Scientist: An arginine near the N-terminus of 3-hydroxyacyl-CoA dehydrogenase type-2 stands out at the edge of a largely hydrophobic site, where an 84-residue minibinder is modelled.

The target sequence is MSAVCRSVKGLVAIITGGASGLGLATAERLVGQGATAVLLDVPSSDGEAQAKKLGKNCAFAPADVTSEKDVQAALTLAKEKFGRVDVAVNCAGIAVAVKTYNLKKSQAHTLEDFQRVINVNLIGTFNVIRLVAGEMGQNEPDQGGQRGVIINTASVAAFEGQVGQAAYSASKGGIVGMTLPIARDLAPMGIRVMTIAPDILG

The binder starts as MKKLTFISGDFKQTVEFDSKGSIKDILVEVLVIAMEALFSARDGKGAKSPEEELDDVVDDFVKELKKLFKDDPNFKITVKKSKL

Here is the predicted structure of the unmutated complex.
Amino acid sequence: MSAVCRSVKGLVAIITGGASGLGLATAERLVGQGATAVLLDVPSSDGEAQAKKLGKNCAFAPADVTSEKDVQAALTLAKEKFGRVDVAVNCAGIAVAVKTYNLKKSQAHTLEDFQRVINVNLIGTFNVIRLVAGEMGQNEPDQGGQRGVIINTASVAAFEGQVGQAAYSASKGGIVGMTLPIARDLAPMGIRVMTIAPDILG
Amino acid sequence: MKKLTFISGDFKQTVEFDSKGSIKDILVEVLVIAMEALFSARDGKGAKSPEEELDDVVDDFVKELKKLFKDDPNFKITVKKSKL
């Protein structure tokens, strides 16, 4: 509760994983505070119904975060419907619990399952960042030279992973690791990047 | 014990706290505070360094937690600063 004019009112946010969980809850809070939210989630999600429930300041953009075509279509929707993109919040992700090798089953972790986690969590987050940066780059900078903000969600598993979390930990570690070079790349454009790594579930 | 690590540039701050608050509600608050703090620099101040941005976000979050849980006798909070 700062006395400064800190407000999300009027901001347009793209939220990946926005049809459920943390992404949806964030969208609900932003819309309730006068912002606009575009929910990016898979077509099979509840995103259309959730956006309708939130009303005129929310839209659903069905998108696979690993697809350039889908993410670009979501950005186009945001631009056409709400005029701009100010914030991207990367909440999309999947987790698996698979041992590197299961001696009882004589089974190694499949590369396919490992790649799927890397693709959605890490590559999908980078794909959104790189394309959103292009859209934010078209905004006029404010007095401070700012054009946009990107917030990523990692996990404590990036630092303190548990049994069965090799793929998840690698993906979230990659998000942490790419934060600095992306922030350096985007700083001249006035785009700021922050990554948050929670361990709130224990 | 809940733990949140905030990363800006090559700086990080970890906030550890004991509270029974809803995990999802706390994370939503974190994301909103980060947006607000990062956009407050648009009010005519020059660009803040990553370390200054991190300080602002974490300070605002800590203030909000203290307010939210002022009546919780089990509430404790610490902040640790480091570089990546």

Colleague: That is target R6. Nearby, the binder's first strand pairs with target T195 to D199, and its first helix covers the hydrophobic surface. All structures and outcomes here are computed, not measured.

Scientist: Does combining L38Q, F39Y, E64Y and K67Y compromise recognition of the target?

Colleague: No, predicted recognition is about the same. In the first helix, Q38 loses target M194 and a backbone hydrogen bond to R192, while Y39 keeps only target L11. The second-helix tyrosines make no lasting contact. The parent sequence, our best so far, stays.

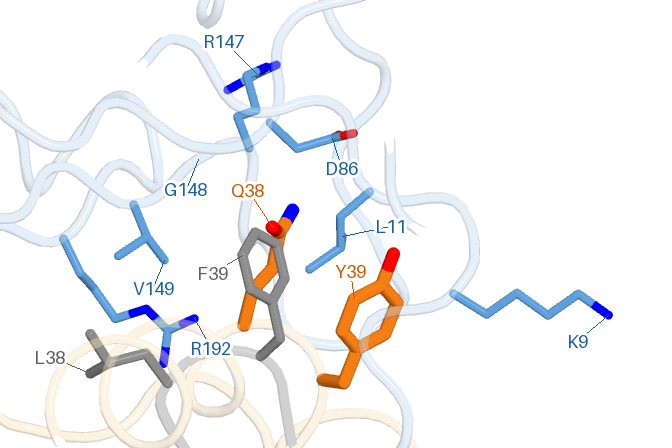
F39Y and L38Q near target L11, V149 and R192, with old side chains gray, new ones orange and target residues blue. Only one of the repeated predictions is pictured each time, with dashes for its possible hydrogen bonds; the text follows the consensus of the predictions, so the two can differ.

Scientist: Is the mutant with K2R and F39V a gain or a loss?

Colleague: Seemingly a gain in predicted binding, so it becomes the parent sequence. In the first strand, R2 trades packing on target I200 for a salt bridge with D199. The smaller V39 keeps target L11 and V149 but leaves D86 and V87. Either edit could be responsible.

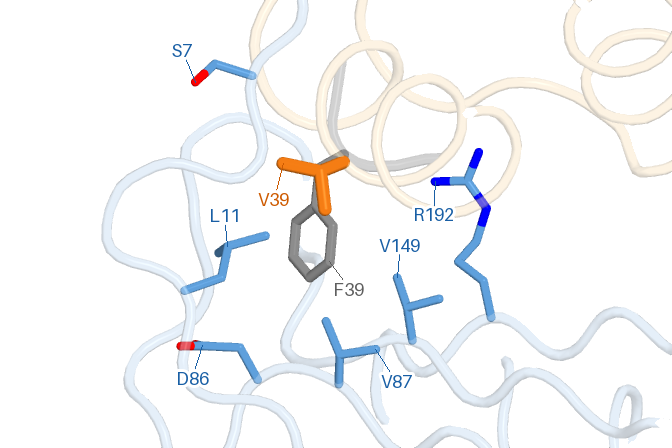
F39V near target L11, D86, V87 and V149.

Scientist: What is the expected outcome of R2F with A47K?

Colleague: Probably unchanged binding, and neither is kept. F2 swaps the salt bridge for packing on target I200, and binder M1 gains a backbone hydrogen bond with target L201, perhaps compensating. Loop position 47 only grazes the target either way.

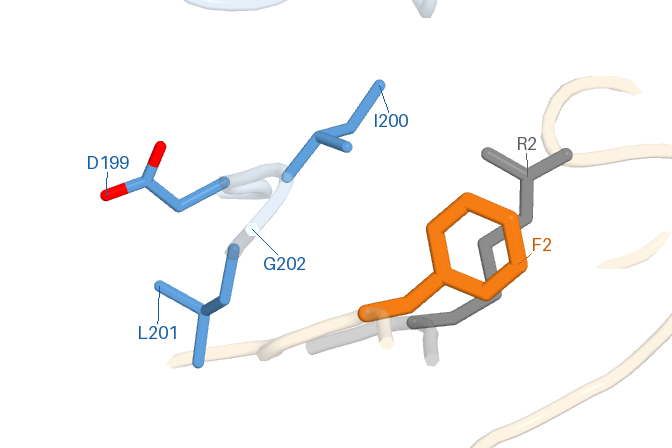
R2F near target D199, I200 and L201.

Scientist: Is S8T expected to enhance or reduce affinity?

Colleague: It is expected to reduce it, so S8 stays. Serine in the first strand only brushes target V193 and M194, whereas threonine hydrogen-bonds to the V193 backbone and packs on M194. Those added contacts don't explain the loss, though binder S40 does lose touch with target R6.

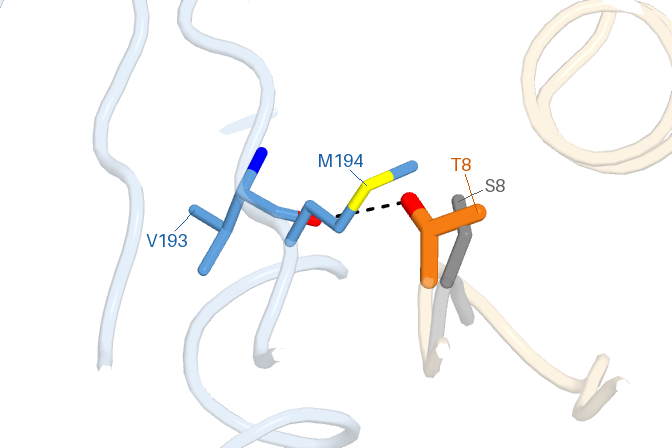
S8T beside target V193 and M194.

Scientist: Does A37V leave affinity intact?

Colleague: Predicted affinity actually increases, and V37 joins the parent sequence. Alanine in the first helix scarcely reaches target R6, while valine rests against it. Arginine has a hydrocarbon stem beneath its charged tip, which plausibly suits the extra methyl groups.

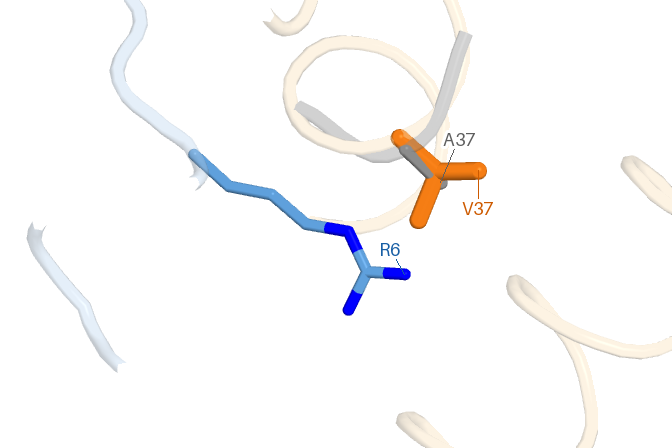
A37V beside target R6.

Scientist: Does L27W compromise recognition?

Colleague: Yes, predicted recognition suffers, so L27 stays. Both side chains reach from the first helix to target L22 and P198. The bulky indole finds no new partner and may fit less comfortably, but the contacts don't settle it.

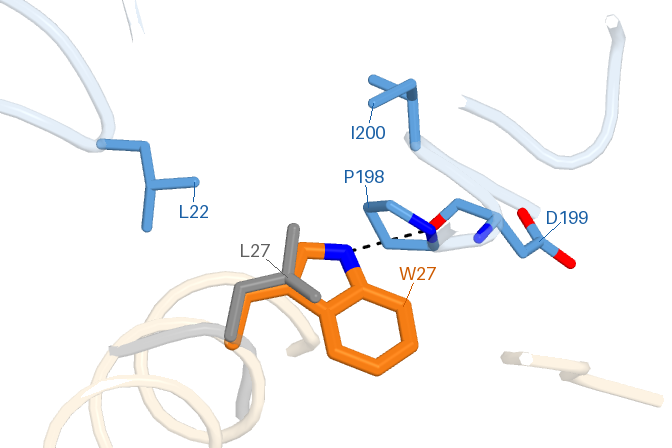
L27W near target L22 and P198.

Scientist: Are M35I and S40V together a gain or a loss?

Colleague: Seemingly a wash in the predictions, and neither is kept. I35, in the first helix, holds the hydrophobic patch of target L30, V87 and I151 but loses methionine's contact with V89. Loop position 40 goes from skimming target R6 to skimming Q146.

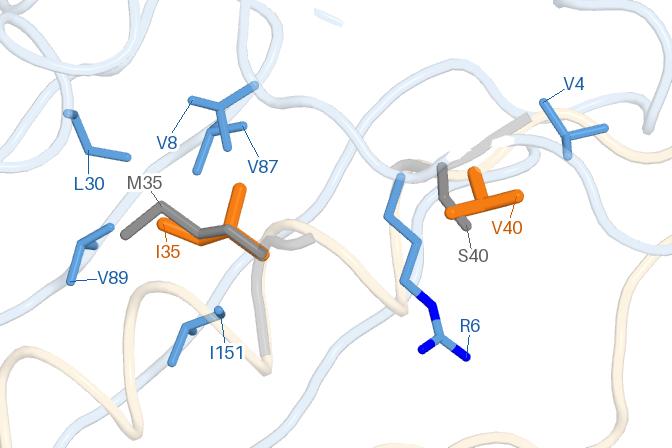
M35I and S40V near target R6, L30, V87, V89 and I151.

Scientist: What is expected of K24L with A41S?

Colleague: Probably unchanged binding, so the parent sequence stands. Early in the first helix, L24 keeps lysine's contact with target A25 and adds L22, without evident benefit. Loop position 41 has no stable partner before or after.

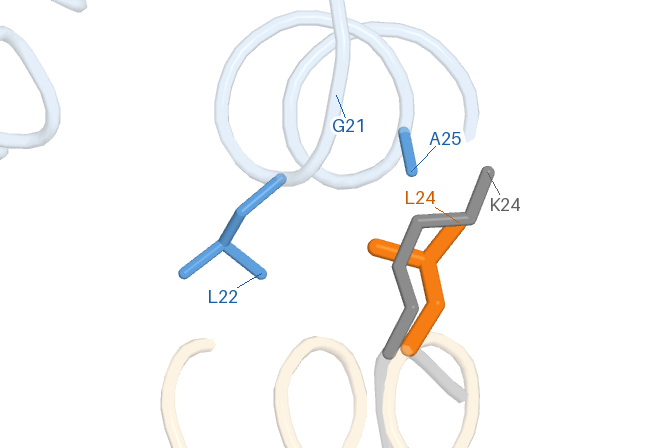
K24L near target L22 and A25.

Scientist: Are E36L, L38E, R42F and K63D together enhancing or reducing?

Colleague: They are expected to reduce affinity and are discarded. The binder shifts, with L36 leaving target R6 for R29 and L30. E38 loses the backbone hydrogen bond to target R192 and puts a charge against I151 and M194, which may be costly. Loop residue F42 gains contacts including target R6 and L11, while D63 in the second helix makes none. No single edit can be blamed.

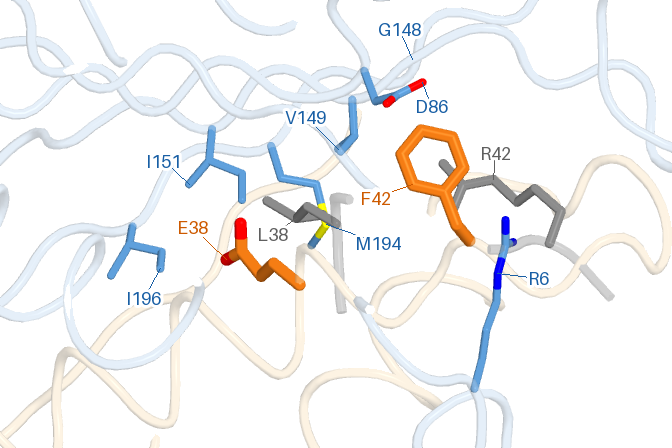
R42F and L38E near target R6, I151 and M194, with the old binder laid onto the new pose.

Scientist: Does A47Q leave affinity intact?

Colleague: Yes, predicted affinity is intact, and A47 stays. Alanine skims target G144 and Q146, and glutamine only G144. As with lysine earlier, this loop position seems too peripheral to matter.

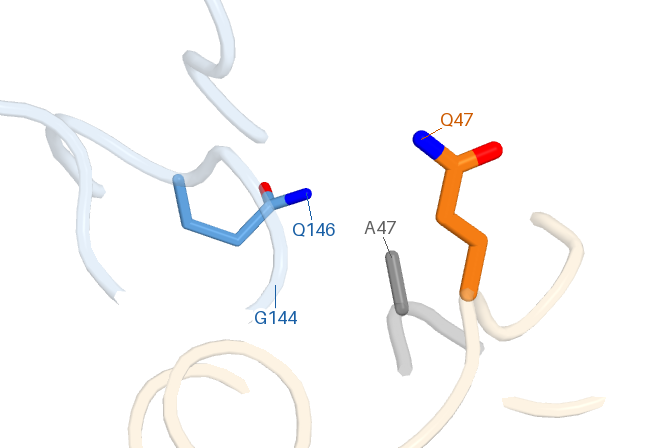
A47Q near target G144 and Q146.

Scientist: Does F11I with A41S compromise recognition?

Colleague: No, predicted recognition is unaffected, and neither is kept. Position 11, in the second strand, has no persistent target contact with either residue. S41 now hydrogen-bonds to target R192, a bond absent from the earlier mutant carrying it, so it may be unreliable.

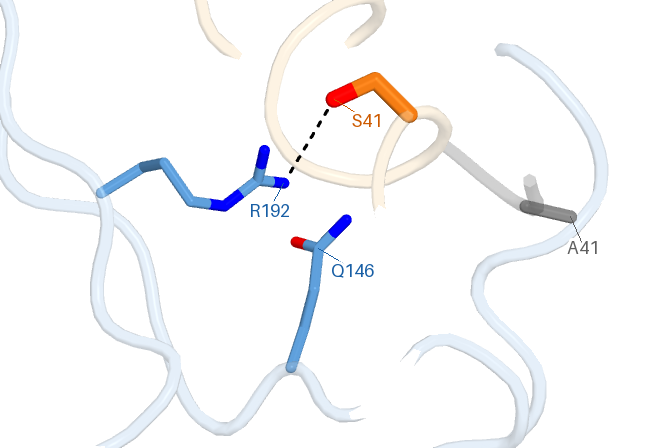
A41S near target Q146 and R192, with the old binder laid onto the new pose.

Scientist: Is V37A with V39I a gain or a loss?

Colleague: Seemingly a loss in predicted binding, so both valines stay. A37 gives up the packing on target R6, and binder D56 loses its salt bridge there. I39 keeps target L11 but loses V149. Undoing A37V is a likely cause, though isoleucine may contribute.

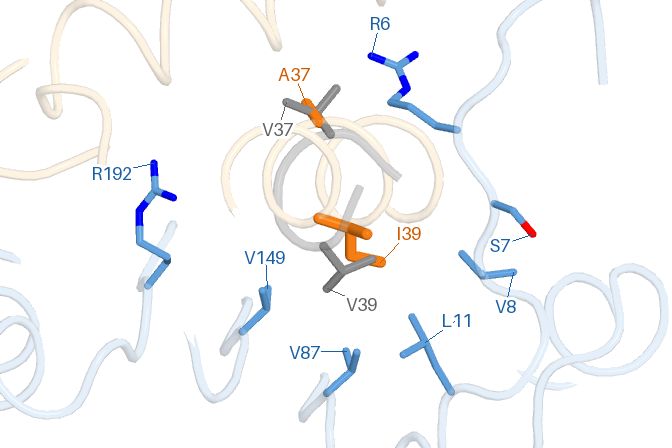
V39I and V37A near target R6, L11 and V149.

Scientist: What is the expected outcome of L4V, V30S, L31R and E36F?

Colleague: Probably diminished binding, so none is kept. In the first helix, R31 abandons target L22, T26 and V89 and approaches the like charge of R29, while S30 loses target I196. The binder shifts, with F36 moving from target R6 to I151, M194 and I196, and strand residue V4 touching I196 as well as P198. Lost hydrophobic packing and repulsion are plausible causes.

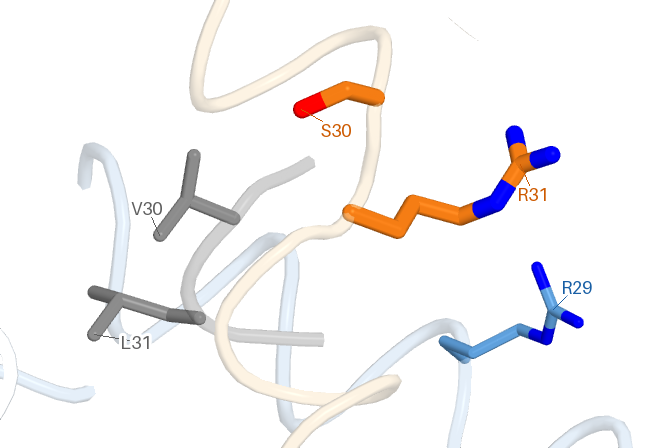
L31R and V30S with target R29, the old binder laid onto the new pose.

Scientist: Is L27Y with E36Q enhancing or reducing?

Colleague: It is expected to be neither, so the parent sequence stands. Y27 keeps target L22 and P198 and adds hydrogen bonds to T153 and the I196 backbone, while Q36 stays against target R6. Those bonds might offset the bulk of a ring, as tryptophan could not, but binder K24, L31 and D56 also lose contacts.

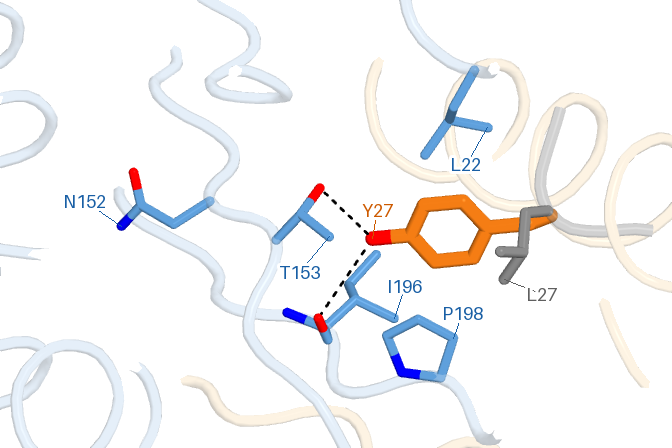
L27Y among target L22, T153, I196 and P198.

Scientist: Does combining I23W, M35I, A41S and E53L leave affinity intact?

Colleague: Predicted affinity actually increases, and all are carried forward. Early in the first helix, I23 hardly reaches target D199, whereas W23 spreads across P198, D199 and L201. In the second helix, L53 still leans on target R192 but without the salt bridge. I35 keeps target L30, V87 and V89 but loses I151, and S41 has no lasting partner. M35I and A41S appeared in neutral mutants, which hints at W23 or L53, but neither is isolated.

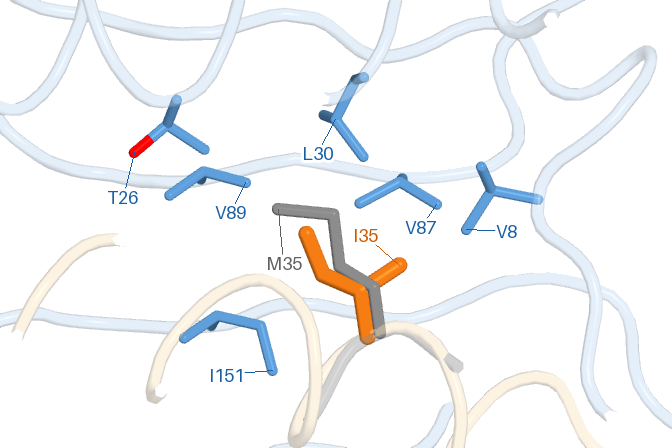
M35I among target L30, V87, V89 and I151.

Scientist: Which design is best overall?

Colleague: That mutant, which carries K2R, I23W, M35I, A37V, F39V, A41S and E53L. It is predicted to bind far better than the start, with a confidently modelled interface.

Its sequence is MRKLTFISGDFKQTVEFDSKGSWKDILVEVLVIAIEVLVSSRDGKGAKSPEELLDDVVDDFVKELKKLFKDDPNFKITVKKSKL

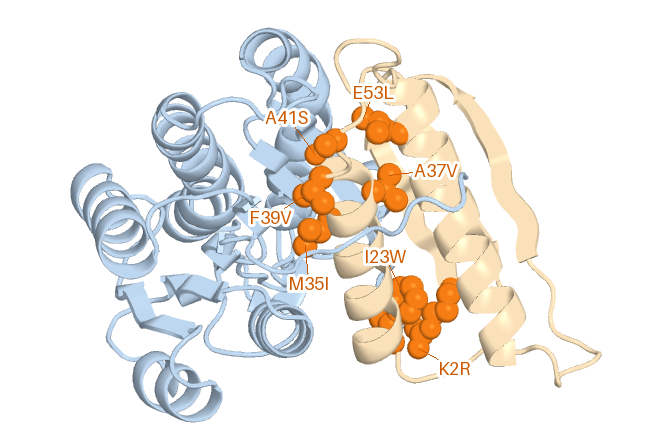
The final complex, with the target pale blue, the binder pale orange and side chains that differ from the start as orange spheres.

Scientist: What does this target want from a binder?

Colleague: The predictions favor a strand whose K3, T5 and I7 pair with the backbone of target D199, A197 and T195. Beside it, they favor a hydrophobic helix face, with L27, V30, L31, I35, L38 and V39 covering target L22, I196, V89, V87, M194 and V149. Tryptophan at 23 and leucine at 53 belong to the best combination.

Target R6 appears to suit valine at binder position 37 against its side chain, and the acidic D56 and D60 against its charge. Binder positions 41 and 47 seem tolerant. The predictions disfavor threonine at 8, tryptophan at 27, alanine at 37 and, less certainly, charges at 31 or 38. Extra contacts alone do not reliably improve predicted binding.